User: The target is small ribosomal subunit protein uS8 from Candidatus Berkelbacteria.

Target sequence: MVNDPIANLLNNLRNGYASRKIEIDIKKSRLLLNLLKVFKKYKYIEDFKLNENKKSISITLAYNEQDGAIHSVKQISKPSRRVYVNASKIPYPKNGRGIIIITTPEGLMAHYEAKKKHIGGELICEVE

Starting minibinder: DEITEEFLRQVLAGALQMSRSKQIRQLERMIAVTKDAGDKEAEAFLRALLALVKALKAAEEEDNQ

Folding the sequences together gives this model.
């Protein structure tokens, strides 16, 4: 079994929205906290907080008129295969909807921000 | 520039396949993305488009009543 906290987060988000949950819990990691900041900034989740035990994170899912804020999410880089691109090769989201999240030396950011700053990095996921 | 033009083409292409409510939410997200990217020209364009979509939605709701 491969330890993949990003895959676990994305699966929990997908399942949580499909089940119409208000809140989900995941195991804490620094990588996941940074990724959740991007999800909250672009309103794919309503909020998140580190639980009092500091070992788990509670994520409040976002809904608008009964629609979950995430329609789909696809992991790009996996532990078995990392996907690195320079700035000129950063793709656009498949159907022009949503964002691609990229890890760069300046932090996690959306595809368009990385393109405009001319910074390449590792493609993490596509969120629609 | 070319990066800005291609981005706006992609956003427009995606929005054409959405309902008015989804168009509004998608445009609000893309406006935030352009602010983070420091692209004031793209931001201004998307804000004008958002206003248009909101007006179209309002007009369509009046026609349905």
């Amino acid at each position: 079994m491969v330890n993949d906290p990003i895959a676990n987060l994305l699966n929990n988000l997908r399942n949580g929205y499909a089940s119409r949950k208000i809140e989900i819990d995941i195991k804490k990691s620094r990588l996941l906290l940074n990724l959740l900041k991007v999800f909250k900034k672009y309103k794919y989740i309503e909020d998140f907080k580190l639980n009092e035990n500091k070992k788990s994170i509670s994520i409040t899912l976002a809904y608008n008129e009964q629609d979950g804020a995430i329609h789909s999410v696809k992991q790009i880089s996996k532990p078995s295969r990392r996907v690195y691109v320079n700035a000129s090769k950063i793709p656009y989201p498949k159907n022009g909807r949503g964002i691609i999240i990229i890890t760069t030396p300046e932090g996690l950011m959306a595809h368009y921000e990385a393109k405009k700053k001319h910074i390449g990095g590792e493609l993490i996921c596509e969120v629609e | 520039d070319e990066i800005t033009e291609e981005f706006l083409r992609q956003v427009l292409a995606g929005a054409l396949q959405m309902s008015r409510s989804k168009q509004i939410r998608q445009l609000e997200r893309m406006i935030a993305v352009t602010k983070d990217a420091g692209d004031k020209e793209a931001e201004a364009f998307l804000r004008a488009l958002l206003a248009l979509v909101k007006a179209l939605k309002a007009a369509e709701e009046e026609d349905n009543q």

Model: All structures here are predicted, and the outcomes are computed from their interfaces rather than measured.

User: What does V11R+T34N do to the binder?

Model: The mutant ranks far worse than its parent, the starting design. Binder V11 only grazes target G96, while binder T34 rests against target Y112. The mutant cannot be placed reliably on the target, so its contacts are unknown and neither change can be singled out.

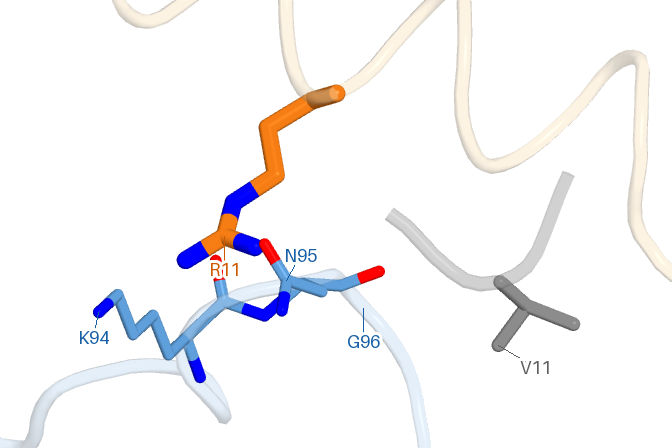
V11R overlaid on the parent's pose near target K94, N95 and G96, with the old side chain gray, the new one orange and target residues blue. Dashes in these pictures mark polar contacts in a single prediction; the discussion ignores those that don't recur across predictions.

User: How about F7L+A37Y?

Model: It is predicted to destabilize the complex greatly. In the parent, F7 on helix 1 spans target Y92 and Y112, and A37 on helix 2 nestles against target Y112, E113 and K116. No dependable arrangement emerges for the mutant, but tyrosine may be too large for alanine's space.

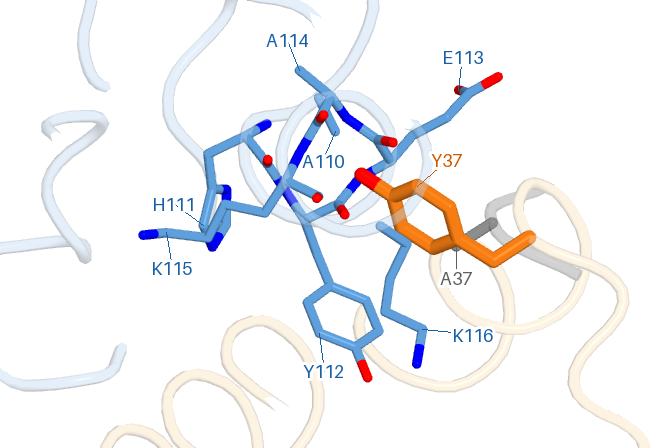
A37Y overlaid on the parent's pose, beside target Y112, E113 and K116.

User: And F7Y+V33W?

Model: This ranks far worse too. Binder V33 sits among target Y42, A110 and Y112, where tryptophan could plausibly force the chains apart. That remains a guess, since the mutant's placement is uncertain and binder F7 also changes.

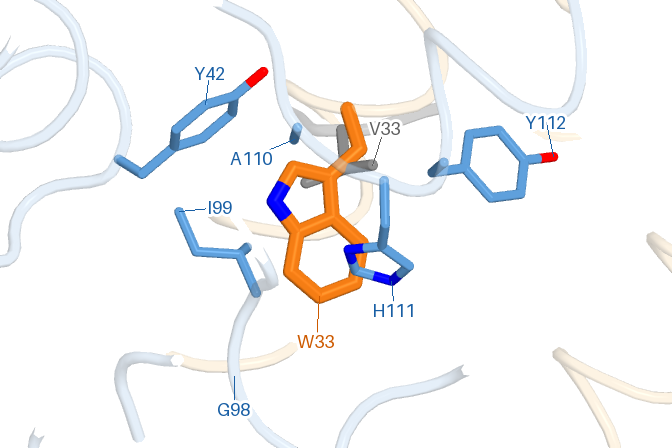
V33W with target Y42, A110 and Y112.

User: What happens with R29N+D39M?

Model: A large destabilization is predicted, with no trustworthy binding geometry. In the parent, R29 on helix 2 hydrogen bonds to the target backbone at Y42, K43 and A69. Binder loop residue D39 hydrogen bonds to target Y112 and forms a salt bridge with K116. Asparagine probably lacks the reach for the first role, and methionine lacks the charge for the second.

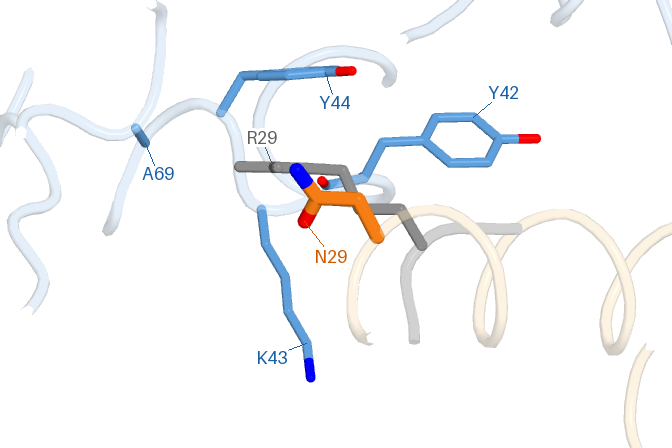
R29N with target Y42, K43, Y44 and A69.

User: What about F7Y+R29M?

Model: It ranks far worse. Binder Y7 keeps phenylalanine's partners, and M29 lies against target Y42, Y44, G98 and I99. However, methionine cannot donate arginine's hydrogen bonds to the target backbone, and binder M30 loses target G98. Nonpolar packing seems a poor substitute for those bonds, though F7Y may share the blame.

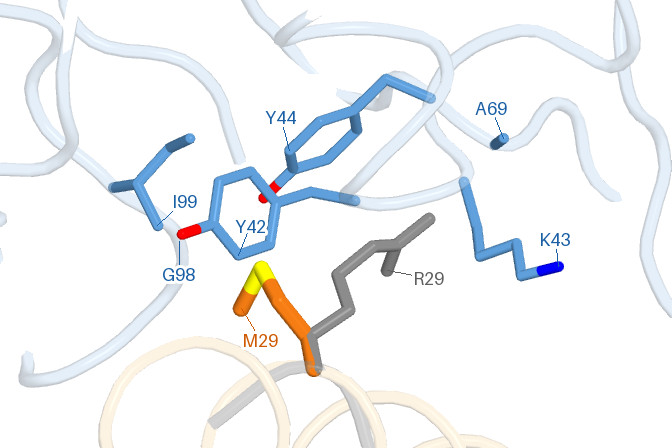
R29M with target Y42, Y44, G98 and I99.

User: How does I3L+F7M fare?

Model: This helix 1 mutant ranks worse. Binder L3 touches target K115 and K116 instead of Y112 and K116, while binder T4 loses its hydrogen bonds. Binder M7 still reaches target Y92 and Y112, but a flexible chain may fit those rings less well than phenylalanine does.

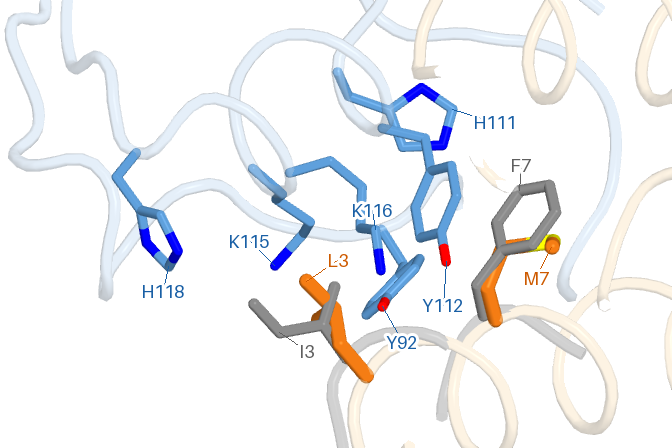
I3L+F7M with target Y92, Y112, K115 and K116.

User: What comes of Q10R+R25L?

Model: It ranks better and becomes the parent. Like the glutamine before it, binder R10 lies against target Y92, and its flat, positive end may suit the aromatic ring better. On helix 2, L25 gives up arginine's salt bridge to target D67, keeps N64 and adds K43. Binder K22 now pairs with target D67, and binder E28 with target K43. Either change could account for the gain.

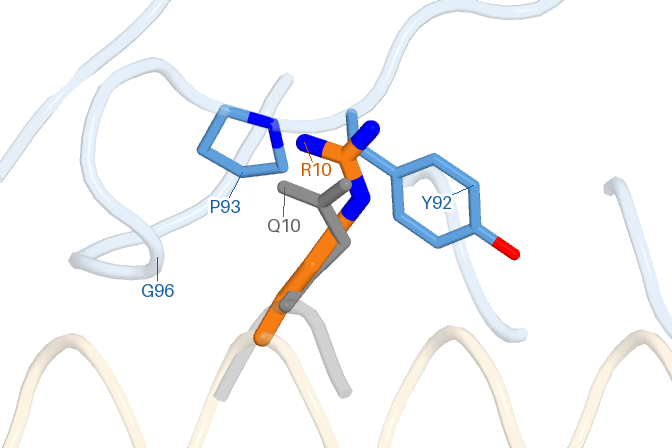
Q10R with target Y92, P93 and G96.

User: What does F7Y+K57Y do?

Model: The pair is predicted to destabilize the complex. Binder Y7 retains target Y92 and Y112, but on helix 3, K57's salt bridge to target E65 gives way to a glancing tyrosine contact. The cost could come from that lost charge pair or from the added hydroxyl at binder position 7.

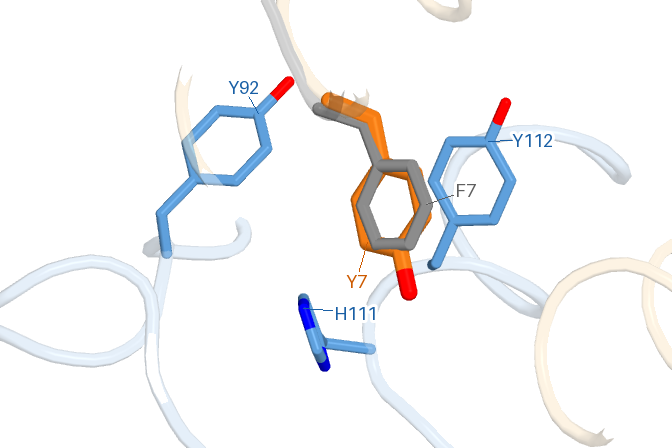
F7Y with target Y92, H111 and Y112.

User: And E28D+R29P?

Model: The mutant ranks far worse. Binder D28 still touches target K43, but without the salt bridge. Binder P29 meets target Y42 and Y44 while losing arginine's hydrogen bonds to the backbone, and proline may also distort helix 2. Farther away, binder F7 loses target Y92.

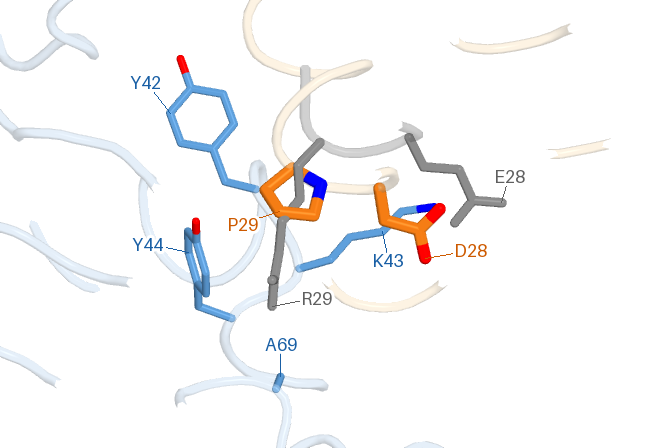
E28D+R29P with target Y42, K43, Y44 and A69.

User: How does F7Y+Q17F compare?

Model: It ranks worse than the parent. Binder Y7 again keeps the same tyrosine partners. Q17 on helix 1 only brushes target R97, and F17 finds no lasting partner, while binder Q26 loses its hydrogen bond to the backbone of target G96. F7Y is a recurring suspect, but has not appeared alone.

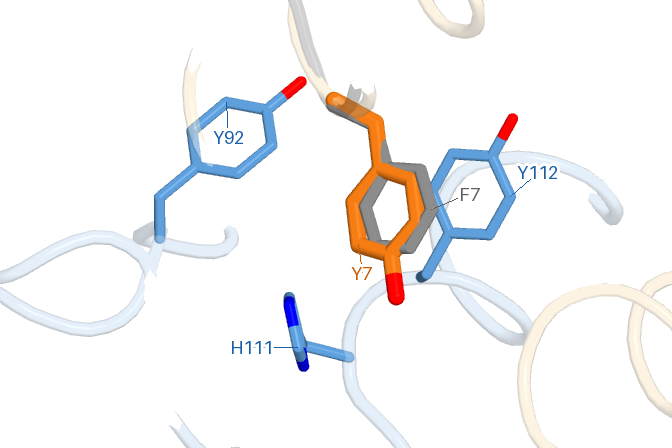
F7Y beside target Y92, H111 and Y112.

User: What about A48E+L52A?

Model: The ranking is about the same, so the parent stays. Both positions lie on binder helix 3 and have no persistent contact with the target before or after, which probably explains the indifference.

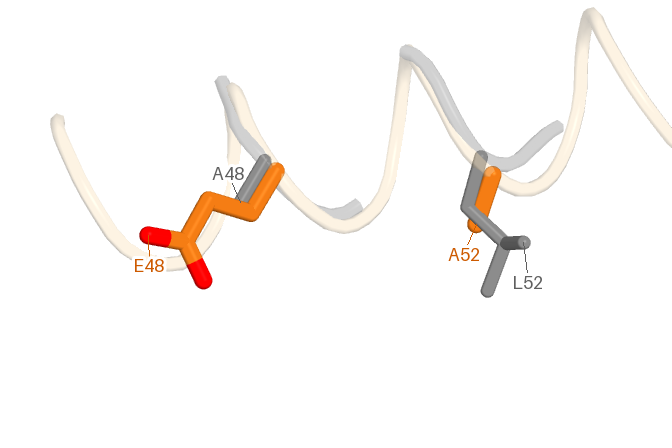
A48E+L52A, with no target residue near enough to draw.

User: What is the effect of R10A+M18V?

Model: It is predicted to destabilize the complex. Binder A10 no longer reaches target Y92 and merely skims G96, whereas V18 in the binder loop preserves methionine's contact with target R97. This suggests that a long side chain against Y92 is useful.

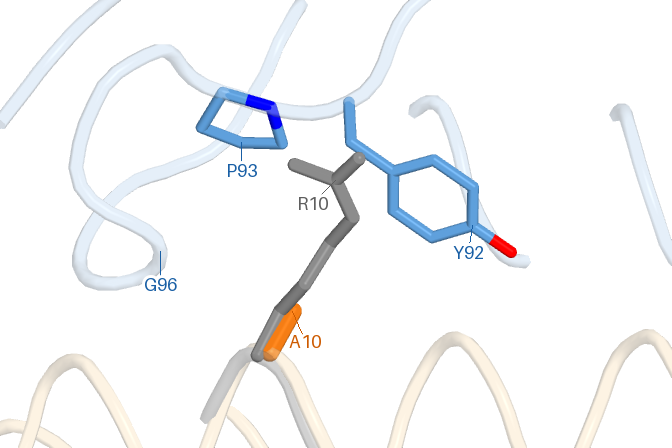
R10A with target Y92, P93 and G96.

User: And I3L+F7Y?

Model: This mutant ranks roughly level with the parent and is not kept. Binder L3 holds target K116 but leaves Y112, and binder Y7 holds target Y112 but leaves Y92. Binder T4 trades its side-chain hydrogen bonds for a backbone bond to target Y112. The contacts do not explain why F7Y is tolerated here.

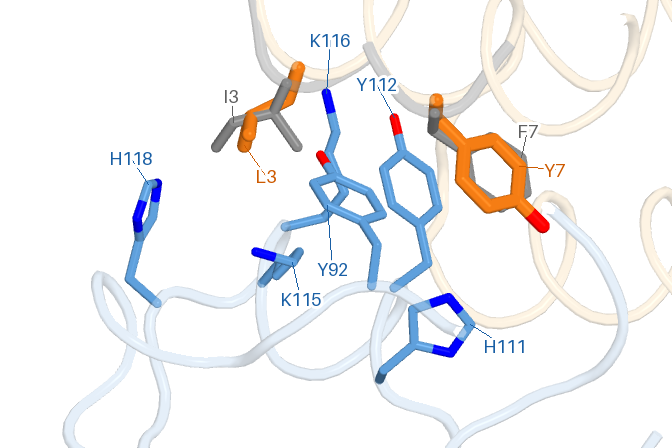
I3L+F7Y with target Y92, Y112 and K116.

User: What happens with T4P+E6G?

Model: It ranks far worse. Binder T4's hydrogen bonds to target Y112 and K116 dwindle to faint contacts with proline, and binder G6 loses glutamate's contact with target Y92. Since the previous mutant tolerates losing threonine's side-chain bonds, a weakened helix 1 may matter more: glycine is very flexible, and proline has no backbone NH.

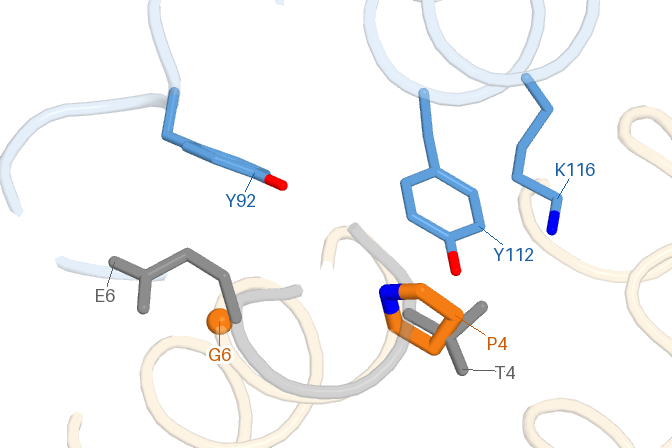
T4P+E6G with target Y92, Y112 and K116.

User: How about A32I+T34A?

Model: Predicted stability is essentially unchanged, and the parent stays. On helix 2, the larger I32 adds target K41 to the existing Y42 contact, while binder A34 nearly loses target Y112. Binder V33 leaves target A110, and binder E28 loses its salt bridge. Gains and losses may cancel.

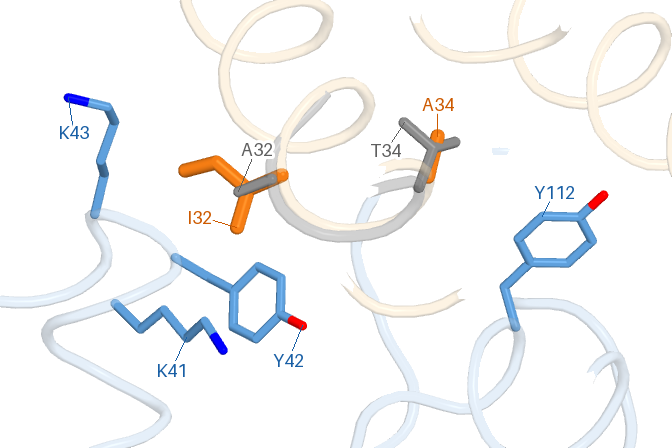
A32I+T34A with target K41, Y42 and Y112.

User: What does I3L+A32I give?

Model: It is predicted to stabilize the complex and becomes the parent. Binder I32 again covers target K41 and Y42, plausibly matching lysine's nonpolar stem and tyrosine's ring. Binder L3 stays against target K116, the backbones of binder L3 and T4 hydrogen bond to target Y112, and binder Q17 bonds to target R97. The binder gives up T4's side-chain bonds and E28's salt bridge. Each change also appears in a neutral pair, so either their earlier partners mask a benefit or the two work together.

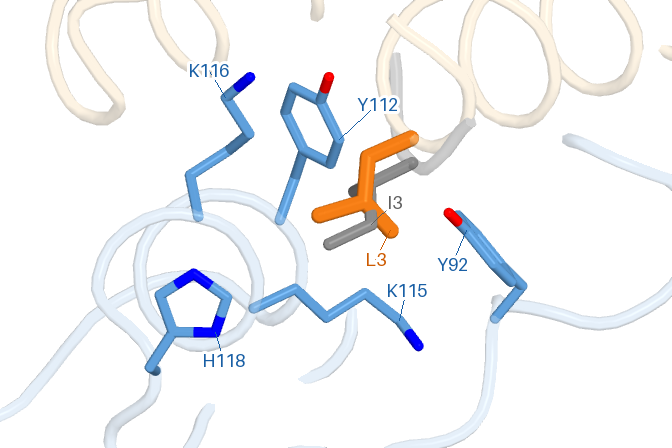
I3L with target Y112, K115 and K116.

User: How does Q26H+K57Y fare?

Model: It ranks about even and is not carried forward. On helix 2, H26 leans on target R97 in place of glutamine's hydrogen bond to the G96 backbone. Binder Y57 replaces the salt bridge to target E65 with a hydrogen bond. These may be exchanges of similar value.

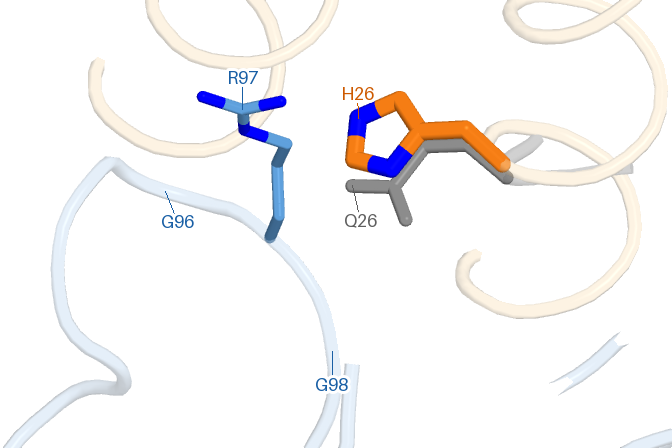
Q26H with target G96, R97 and G98.

User: And L25A+I32L?

Model: The ranking hardly moves, so the parent is retained. Binder A25 loses target K43 and scarcely reaches N64, while binder L32 keeps target Y42 and shifts from K41 to K43, perhaps compensating. Binder Q17's hydrogen bond and K22's salt bridge also disappear, suggesting that neither is essential.

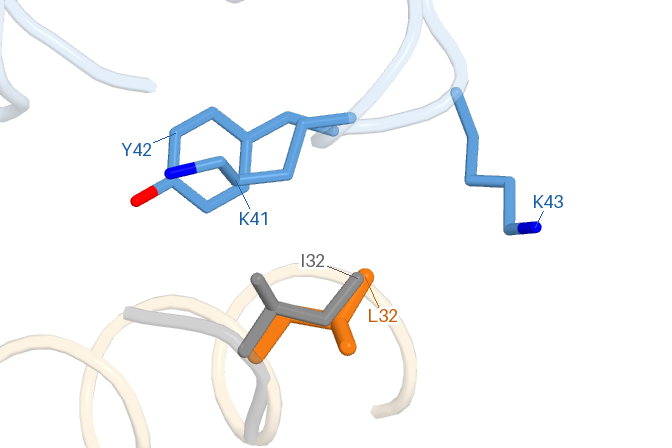
I32L with target K41, Y42 and K43.

User: Which design is best overall, and what does this target want from a binder?

Model: The best carries I3L+Q10R+R25L+A32I. It ranks better than the start, and its interface is predicted with confidence.

Its sequence is: DELTEEFLRRVLAGALQMSRSKQILQLERMIIVTKDAGDKEAEAFLRALLALVKALKAAEEEDNQ

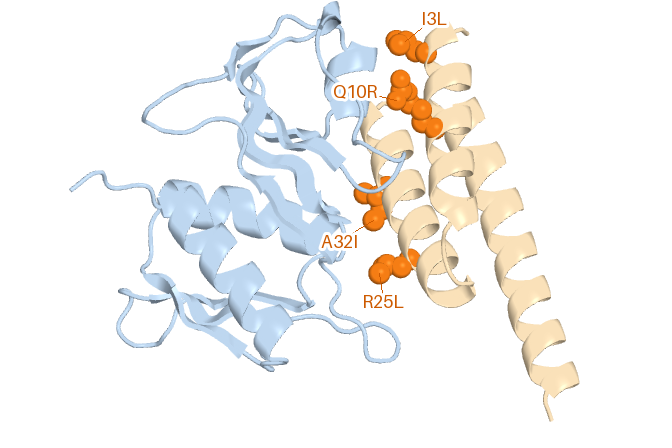
The whole final complex, with the target pale blue, the binder pale orange and side chains that differ from the start as orange spheres.

Because the changes come in pairs, preferences at single positions are inferences. On binder helix 2, the predictions favor arginine at 29, donating hydrogen bonds to the target backbone at Y42, K43 and A69; every mutant replacing it ranks far worse. They also favor compact V33 and A37 against target Y112, and a branched nonpolar residue at binder position 32 beside target Y42. In the following loop, acidic D39 complements target K116.

On helix 1, the predictions favor phenylalanine at 7 between target Y92 and Y112, a long residue such as arginine at 10 against Y92, and leucine at 3 against target K116 when paired with binder I32. Binder positions 25, 26, 48 and 52 appear more forgiving.

They disfavor bulky aromatics at binder positions 33 and 37, alanine at 10, and introducing proline or glycine into the contacting helices. Tyrosine at 7 never appears in a mutant that ranks better.